# A minibinder against an Actinomycetes globin

The starting design was a helical minibinder of 67 residues, modelled with its second and third helices and nearby loops resting against a globin from Actinomycetes.

Target sequence: MTPEHIALVTASAARLRDRLPEIADAFYRRLFAAHPQLRALFTTDQTLLRTKFAEELHAIVQTIPDFPGFVDRTRALGARHAGYHVRAEHYALVREALLTTLAESVAPQDWTEETATAWRLAYDLTAEAMMLGAAKP

Starting sequence: SEEEEAEELIKKLSPHQRRLLLKYLEFIKEGFKASSKSALKKAFESEAVAEIVEKYGDAGIKVLKKF

A model of the two together, with the target as the first chain:
Amino acid sequence: MTPEHIALVTASAARLRDRLPEIADAFYRRLFAAHPQLRALFTTDQTLLRTKFAEELHAIVQTIPDFPGFVDRTRALGARHAGYHVRAEHYALVREALLTTLAESVAPQDWTEETATAWRLAYDLTAEAMMLGAAKP
Amino acid sequence: SEEEEAEELIKKLSPHQRRLLLKYLEFIKEGFKASSKSALKKAFESEAVAEIVEKYGDAGIKVLKKF
Repeated sequence: MTPEHIALVTASAARLRDRLPEIADAFYRRLFAAHPQLRALFTTDQTLLRTKFAEELHAIVQTIPDFPGFVDRTRALGARHAGYHVRAEHYALVREALLTTLAESVAPQDWTEETATAWRLAYDLTAEAMMLGAAKP
Repeated sequence: SEEEEAEELIKKLSPHQRRLLLKYLEFIKEGFKASSKSALKKAFESEAVAEIVEKYGDAGIKVLKKF
């Protein structure tokens, strides 16, 4: 993952900023329609889901350049999720729902293969750090 | 050799630690700012990670890619 990849993620996020509530709704709708068993891992409060989606997306983009700080924070988040039986396969299901939703939300000329790769890499780093935290006693 | 020394340290890491460390070393190679030993030790909860980064960067990448 390169500084250029982080720039592509940041630019994509900036283009979506005014539409994040509707994009969050589309993401959760897709995720839960495809994988109803994941619903128990999330709050039923739709306003909170939208807020958490926007906050976590922004925080991930803003903190990756400070990689140890990103790992430390994200590992702590993963440790909090360990009590909810979150598994490695759950992160992959979230990844596919997220990337599909983002691809549908960005104009086709703005969703290049490199942009999709950048988002996949950013998500995979996040998932890896969360799983590191969840693996700790 | 440097690769043998790096491999002995890398064997101490979990699979998640190995994958994250490889990504960090690739970040440094791509021009991201290096982090302090104490920041790395805290983030990875590993003294071995800090030592690999300090002493065996390029050798560490080669060995990590084998895992």

Along the binder's second helix, H16, Q17, R19, L20 and K23 faced the target helix bearing L125, E128 and L132, while binder Y24 and F27 met target F67. Binder F32 lay by the target's N-terminus, and the third helix ran past target P68, V71, D72 and R75. Below, residues belong to the binder unless marked as the target's.

All structures and binding effects were computed with a model rather than measured. Each candidate was made from the current lead, initially the starting design, and compared with it.

1. With S14→V, H16→I and F32→Y, computed binding went down. H16 had donated or accepted a hydrogen bond at target E128, which an isoleucine side chain cannot do, and F32 had rested on target T2, P3, I6 and P65. S14 had only grazed target L132. The candidate had no reliable pose, and the cause stayed open.

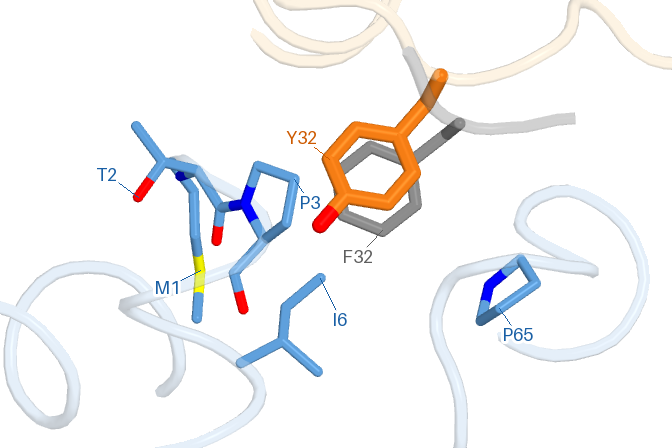
F32→Y beside target M1, T2, P3, I6 and P65, with the old side chain gray, the new one orange and target residues blue. Throughout, dashed lines are the polar contacts of just the one model drawn; the description keeps to bonds found in a majority of the models.

2. L20→R was predicted to bind far more weakly. Leucine had sat against target E128, A129 and L132. Arginine could not be placed with confidence, but a long, charged side chain probably suited this largely nonpolar spot poorly, despite the nearby glutamate.

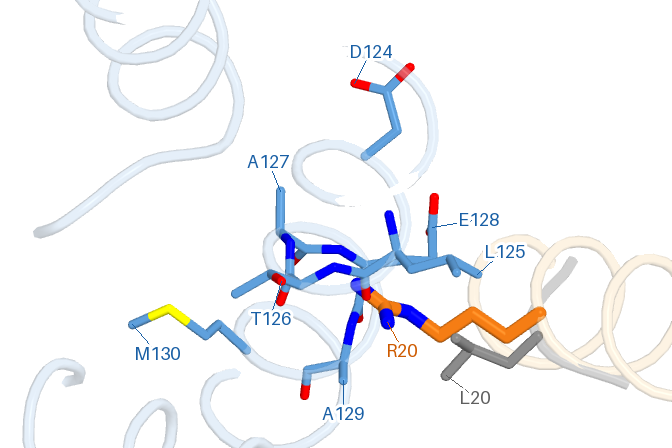
L20→R, laid onto the earlier design's pose, with target residues D124 to M130.

3. H16→S, F32→E and E45→S together gave a large predicted loss. They removed the histidine bonded to target E128, put a charge where F32 had met target P3, I6 and P65, and gave up salt bridges to target R75 and K136. Any of these could have contributed.

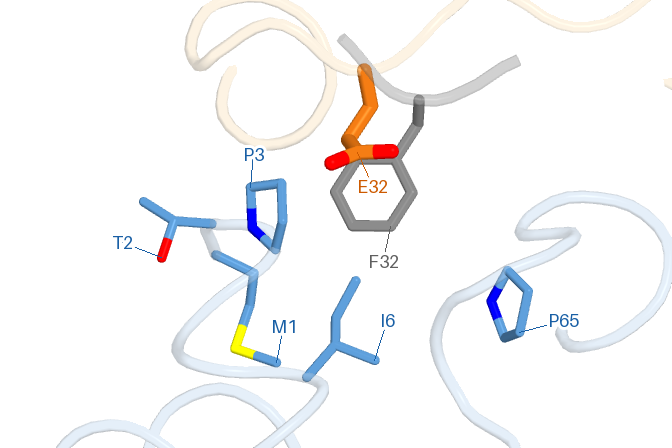
F32→E with target M1, T2, P3, I6 and P65.

4. The modelled interaction got much weaker with H16→S, R19→P and S35→L. R19 had formed a salt bridge with target E128, also the partner of H16, and S35 had touched target P68. Losing both polar links may have mattered, as may proline's tendency to disrupt a helix.

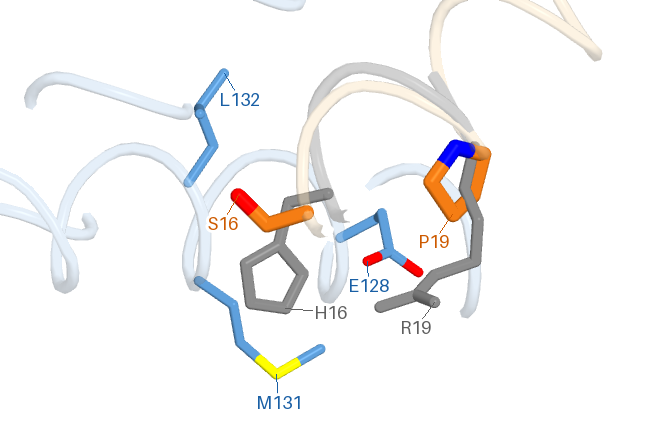
H16→S and R19→P, overlaid on the earlier pose, with target E128, M131 and L132.

5. F27→I lowered computed binding. The ring had reached target M1, I64, F67 and L125. No dependable pose emerged, but isoleucine, shorter and branched close to the backbone, may have fitted this hydrophobic patch less well.

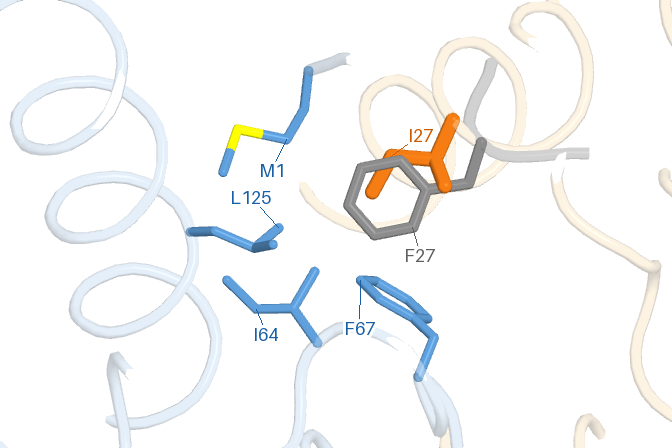
F27→I among target M1, I64, F67 and L125.

6. Q17→P brought a predicted loss. Glutamine had leaned on target L132. Proline has less reach and restricts the backbone, so it may have sacrificed that contact or distorted the early part of the second helix.

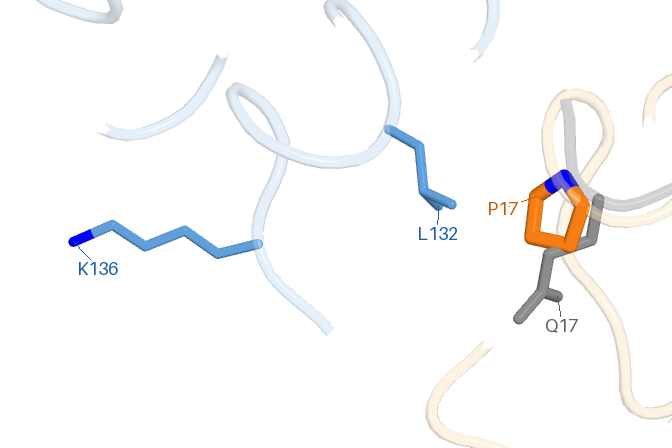
Q17→P near target L132 and K136.

7. The candidate carrying Y24→D, F32→L and E45→S was expected to bind much more weakly. Y24 had lain against target F67, an unpromising neighbour for a charged aspartate. The F32 ring and the E45 salt bridges were removed at the same time, so the effects could not be separated.

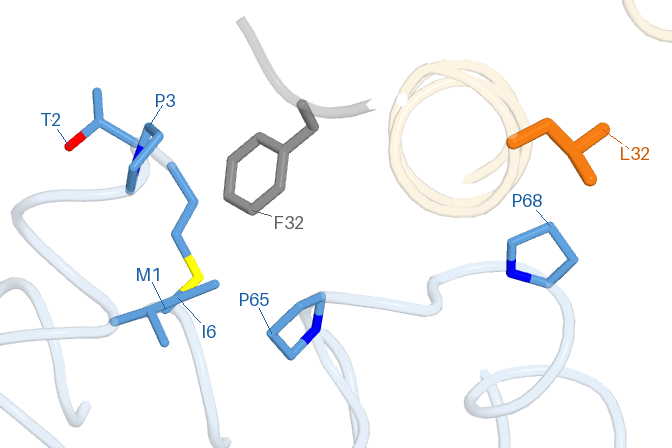
F32→L, placed on the earlier pose, with target residues including P3, I6, P65 and P68.

8. Computed binding fell with H16→Y, L20→H and F32→Y. All three original residues had touched nonpolar target side chains: H16 met M131 and L132, L20 met A129 and L132, and F32 met I6 and two prolines. Added bulk or polarity was a plausible cause, though the new pose was uncertain.

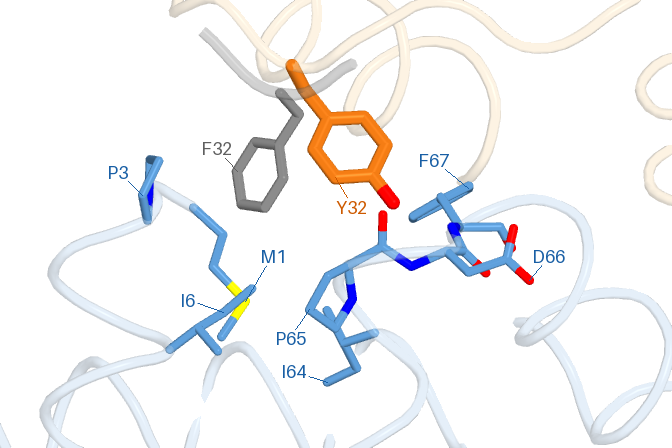
F32→Y, superimposed on the earlier pose, with target M1, P3, I6 and I64 to F67.

9. L20→F weakened the modelled interaction. The position stayed hydrophobic, so that property alone was apparently insufficient. The space beside target E128, A129 and L132 may have suited leucine's size and shape better than a rigid ring or the earlier arginine.

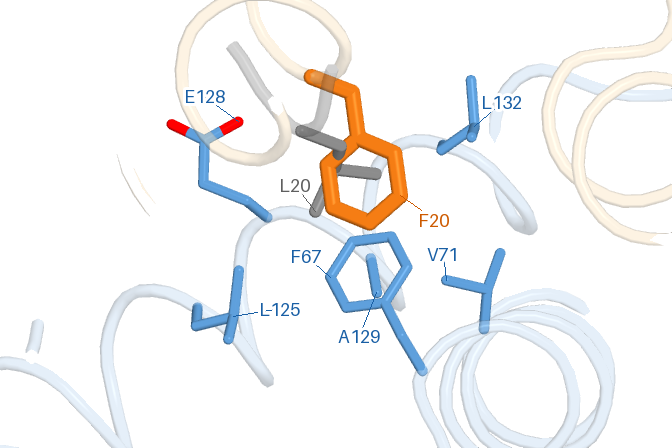
L20→F with target F67, V71, L125, E128, A129 and L132.

10. H16→L on its own was predicted to bind more weakly. Leucine could in principle still cover target M131 and L132, but its side chain could not hydrogen-bond to target E128. This suggested that the polar link was useful, although no trustworthy pose confirmed it.

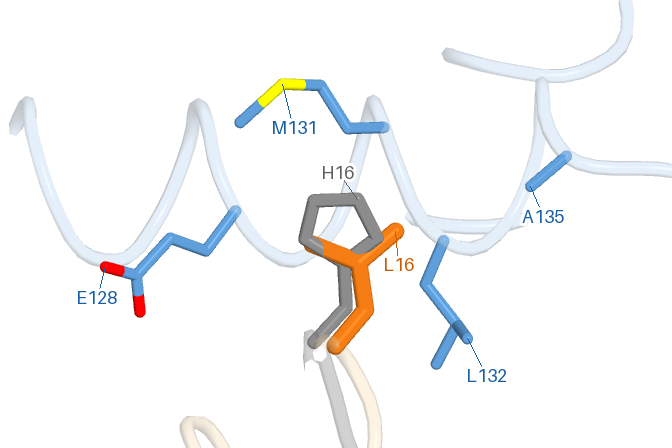
H16→L beside target E128, M131, L132 and A135.

11. A large predicted loss followed R19→K, L20→F and Y24→F. L20→F had already been unfavourable alone. The steeper drop here hinted at a further cost from shortening the partner of target E128, removing the tyrosine hydroxyl near target F67, or both.

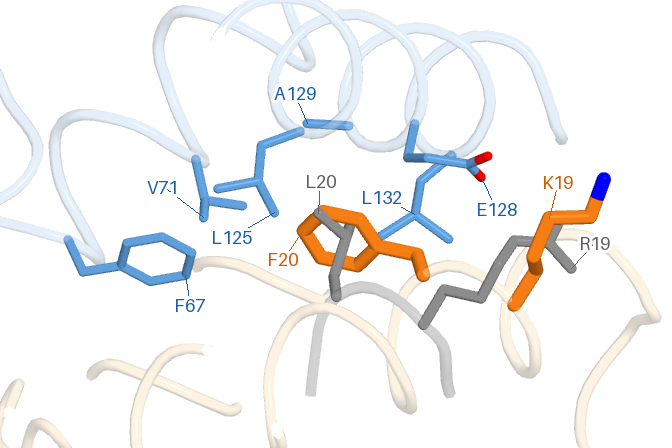
L20→F and R19→K with target F67, V71, L125, E128, A129 and L132.

12. With F27→M, computed binding went up, and this candidate became the current lead. Methionine kept the contacts with target F67 and L125 but dropped those with target M1 and I64. L20 picked up target F67 and V71 while leaving target L132, and the salt bridges from K42 to target D72 and from E45 to target K136 disappeared. A flexible, unbranched side chain may have let the helix settle in a way that phenylalanine and isoleucine did not.

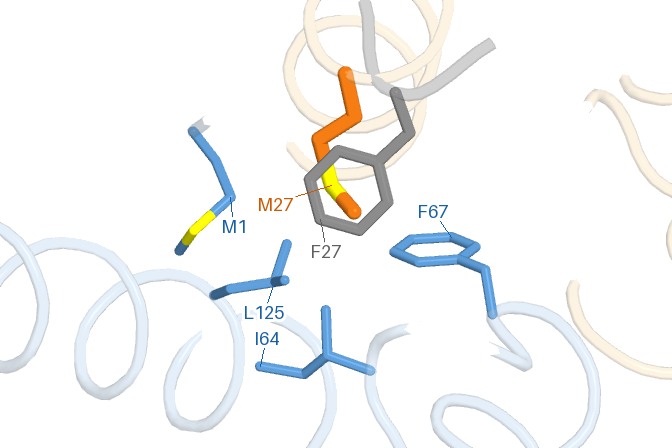
F27→M among target M1, I64, F67 and L125.

13. Y24→W, E30→H and G31→F made the modelled interaction far weaker. In the current lead, Y24 touched target F67, E30 touched target T2, and G31 just brushed target P3. All three replacements were bulkier, so crowding was possible, as was strain from losing a loop glycine. No reliable pose was available to decide.

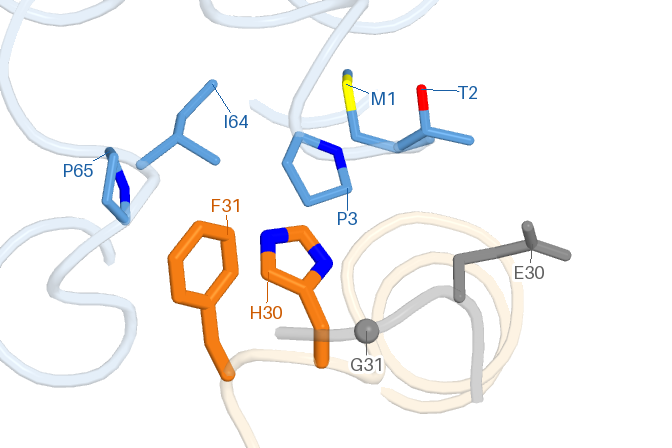
E30→H and G31→F, laid onto the earlier pose, with target M1, T2, P3, I64 and P65.

14. F32→Y alone produced a predicted loss. Tyrosine stayed on target T2, P3 and I6 but lost the contacts that phenylalanine made with target M1 and P65. The extra hydroxyl probably shifted the ring within this mostly nonpolar patch.

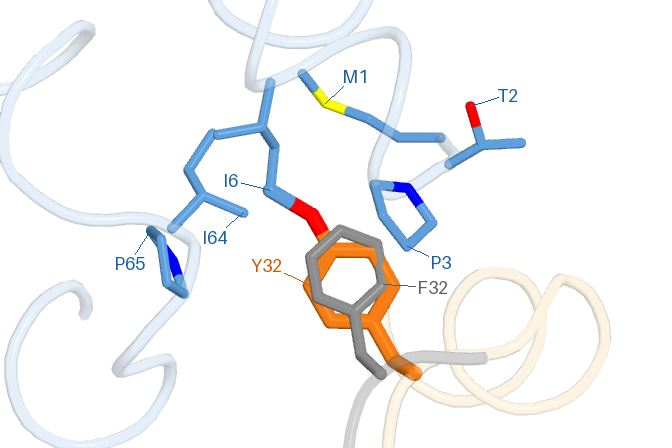
F32→Y with target M1, T2, P3, I6, I64 and P65.

15. The candidate combining K23→Q, E30→S and E45→L was predicted to bind far more tightly and became the current lead, retaining M27. K23 had lain on target L125 and E128, whereas glutamine hydrogen-bonded to the backbone of target M1 and nestled against target M1, F67 and L125. S30 gave up the contact with target T2 and only skimmed target P3. L45 stayed against target R75 without the salt bridge. Elsewhere, Q17 and L20 regained target L132 and Y24 reached target P68, while F32 left target M1 and A39 left target P68. The new hydrogen bond was an attractive explanation, but none of these mutations was tested alone.

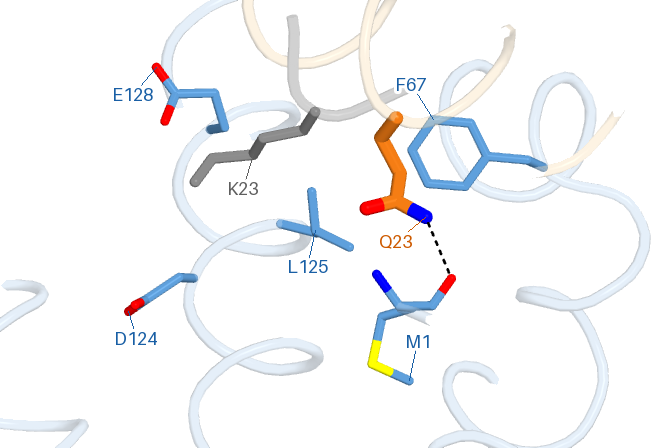
K23→Q with target M1, F67, D124, L125 and E128.

16. Q23→R sent computed binding sharply down. Arginine kept only target L125, losing the hydrogen bond and the packing against target M1 and F67. L20 also lost target V71, and A43 lost target D72. S30 now bonded to the backbone of target M1, evidently without compensating. Position 23 seemed to prefer a neutral amide to a long, positive side chain.

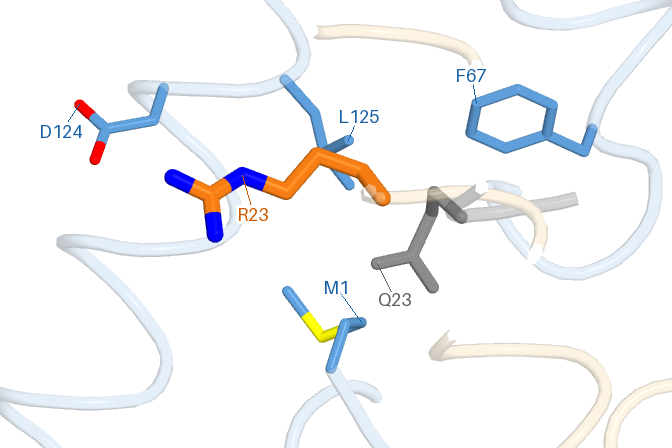
Q23→R with target M1, F67, D124 and L125.

17. R19→E, Y24→V and K42→Q led to a large predicted loss. In the current lead, R19 lay on target E128, Y24 covered target F67 and P68, and K42 again formed a salt bridge with target D72. Charge repulsion, reduced packing and a missing ion pair were all plausible causes, but the candidate could not be positioned reliably.

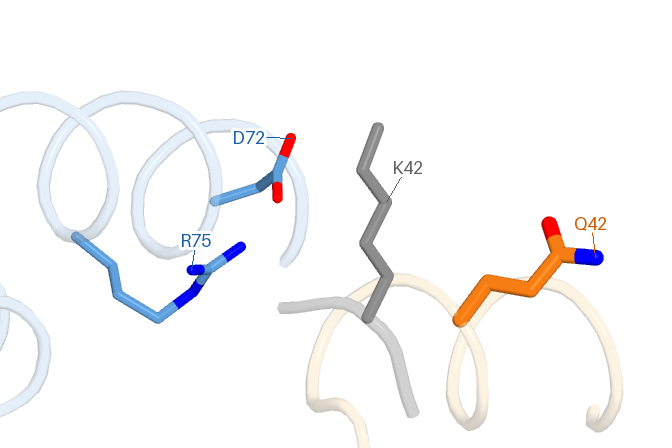
K42→Q, overlaid on the earlier pose, with target D72 and R75.

The best design overall was candidate 15, carrying K23→Q, F27→M, E30→S and E45→L. Its interface was modelled with confidence, and it was predicted to bind far more tightly than the starting design.

Final sequence: SEEEEAEELIKKLSPHQRRLLLQYLEMIKSGFKASSKSALKKAFLSEAVAEIVEKYGDAGIKVLKKF

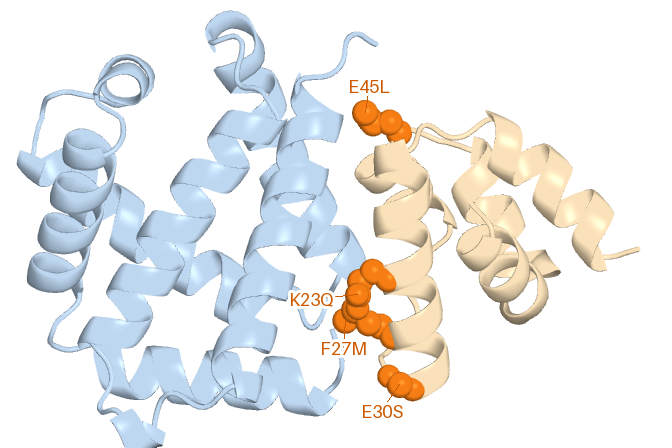
The whole final complex, with the target pale blue, the binder pale orange and side chains that differ from the start shown as orange spheres.

The predictions favoured a binder that surrounded target F67 with L20, Q23, Y24, M27 and F44. Single mutations supported leucine at 20 over phenylalanine or arginine, flexible methionine at 27 over phenylalanine or isoleucine, and neutral glutamine at 23, bonded to the backbone of target M1, over arginine. On either side, they favoured a hydrogen-bonding histidine at 16 for target E128 and an unsubstituted phenyl ring at 32 for target P3, I6 and P65.

Support for tyrosine at 24, positive residues at 19 and 42 facing target E128 and D72, serine at 30 and leucine at 45 was less direct, coming only from combined mutations. A43 and F44 made contacts but were never varied. By these predictions, the things to avoid were proline in the second helix, charge in the nonpolar patches, and extra bulk at positions 20 and 32.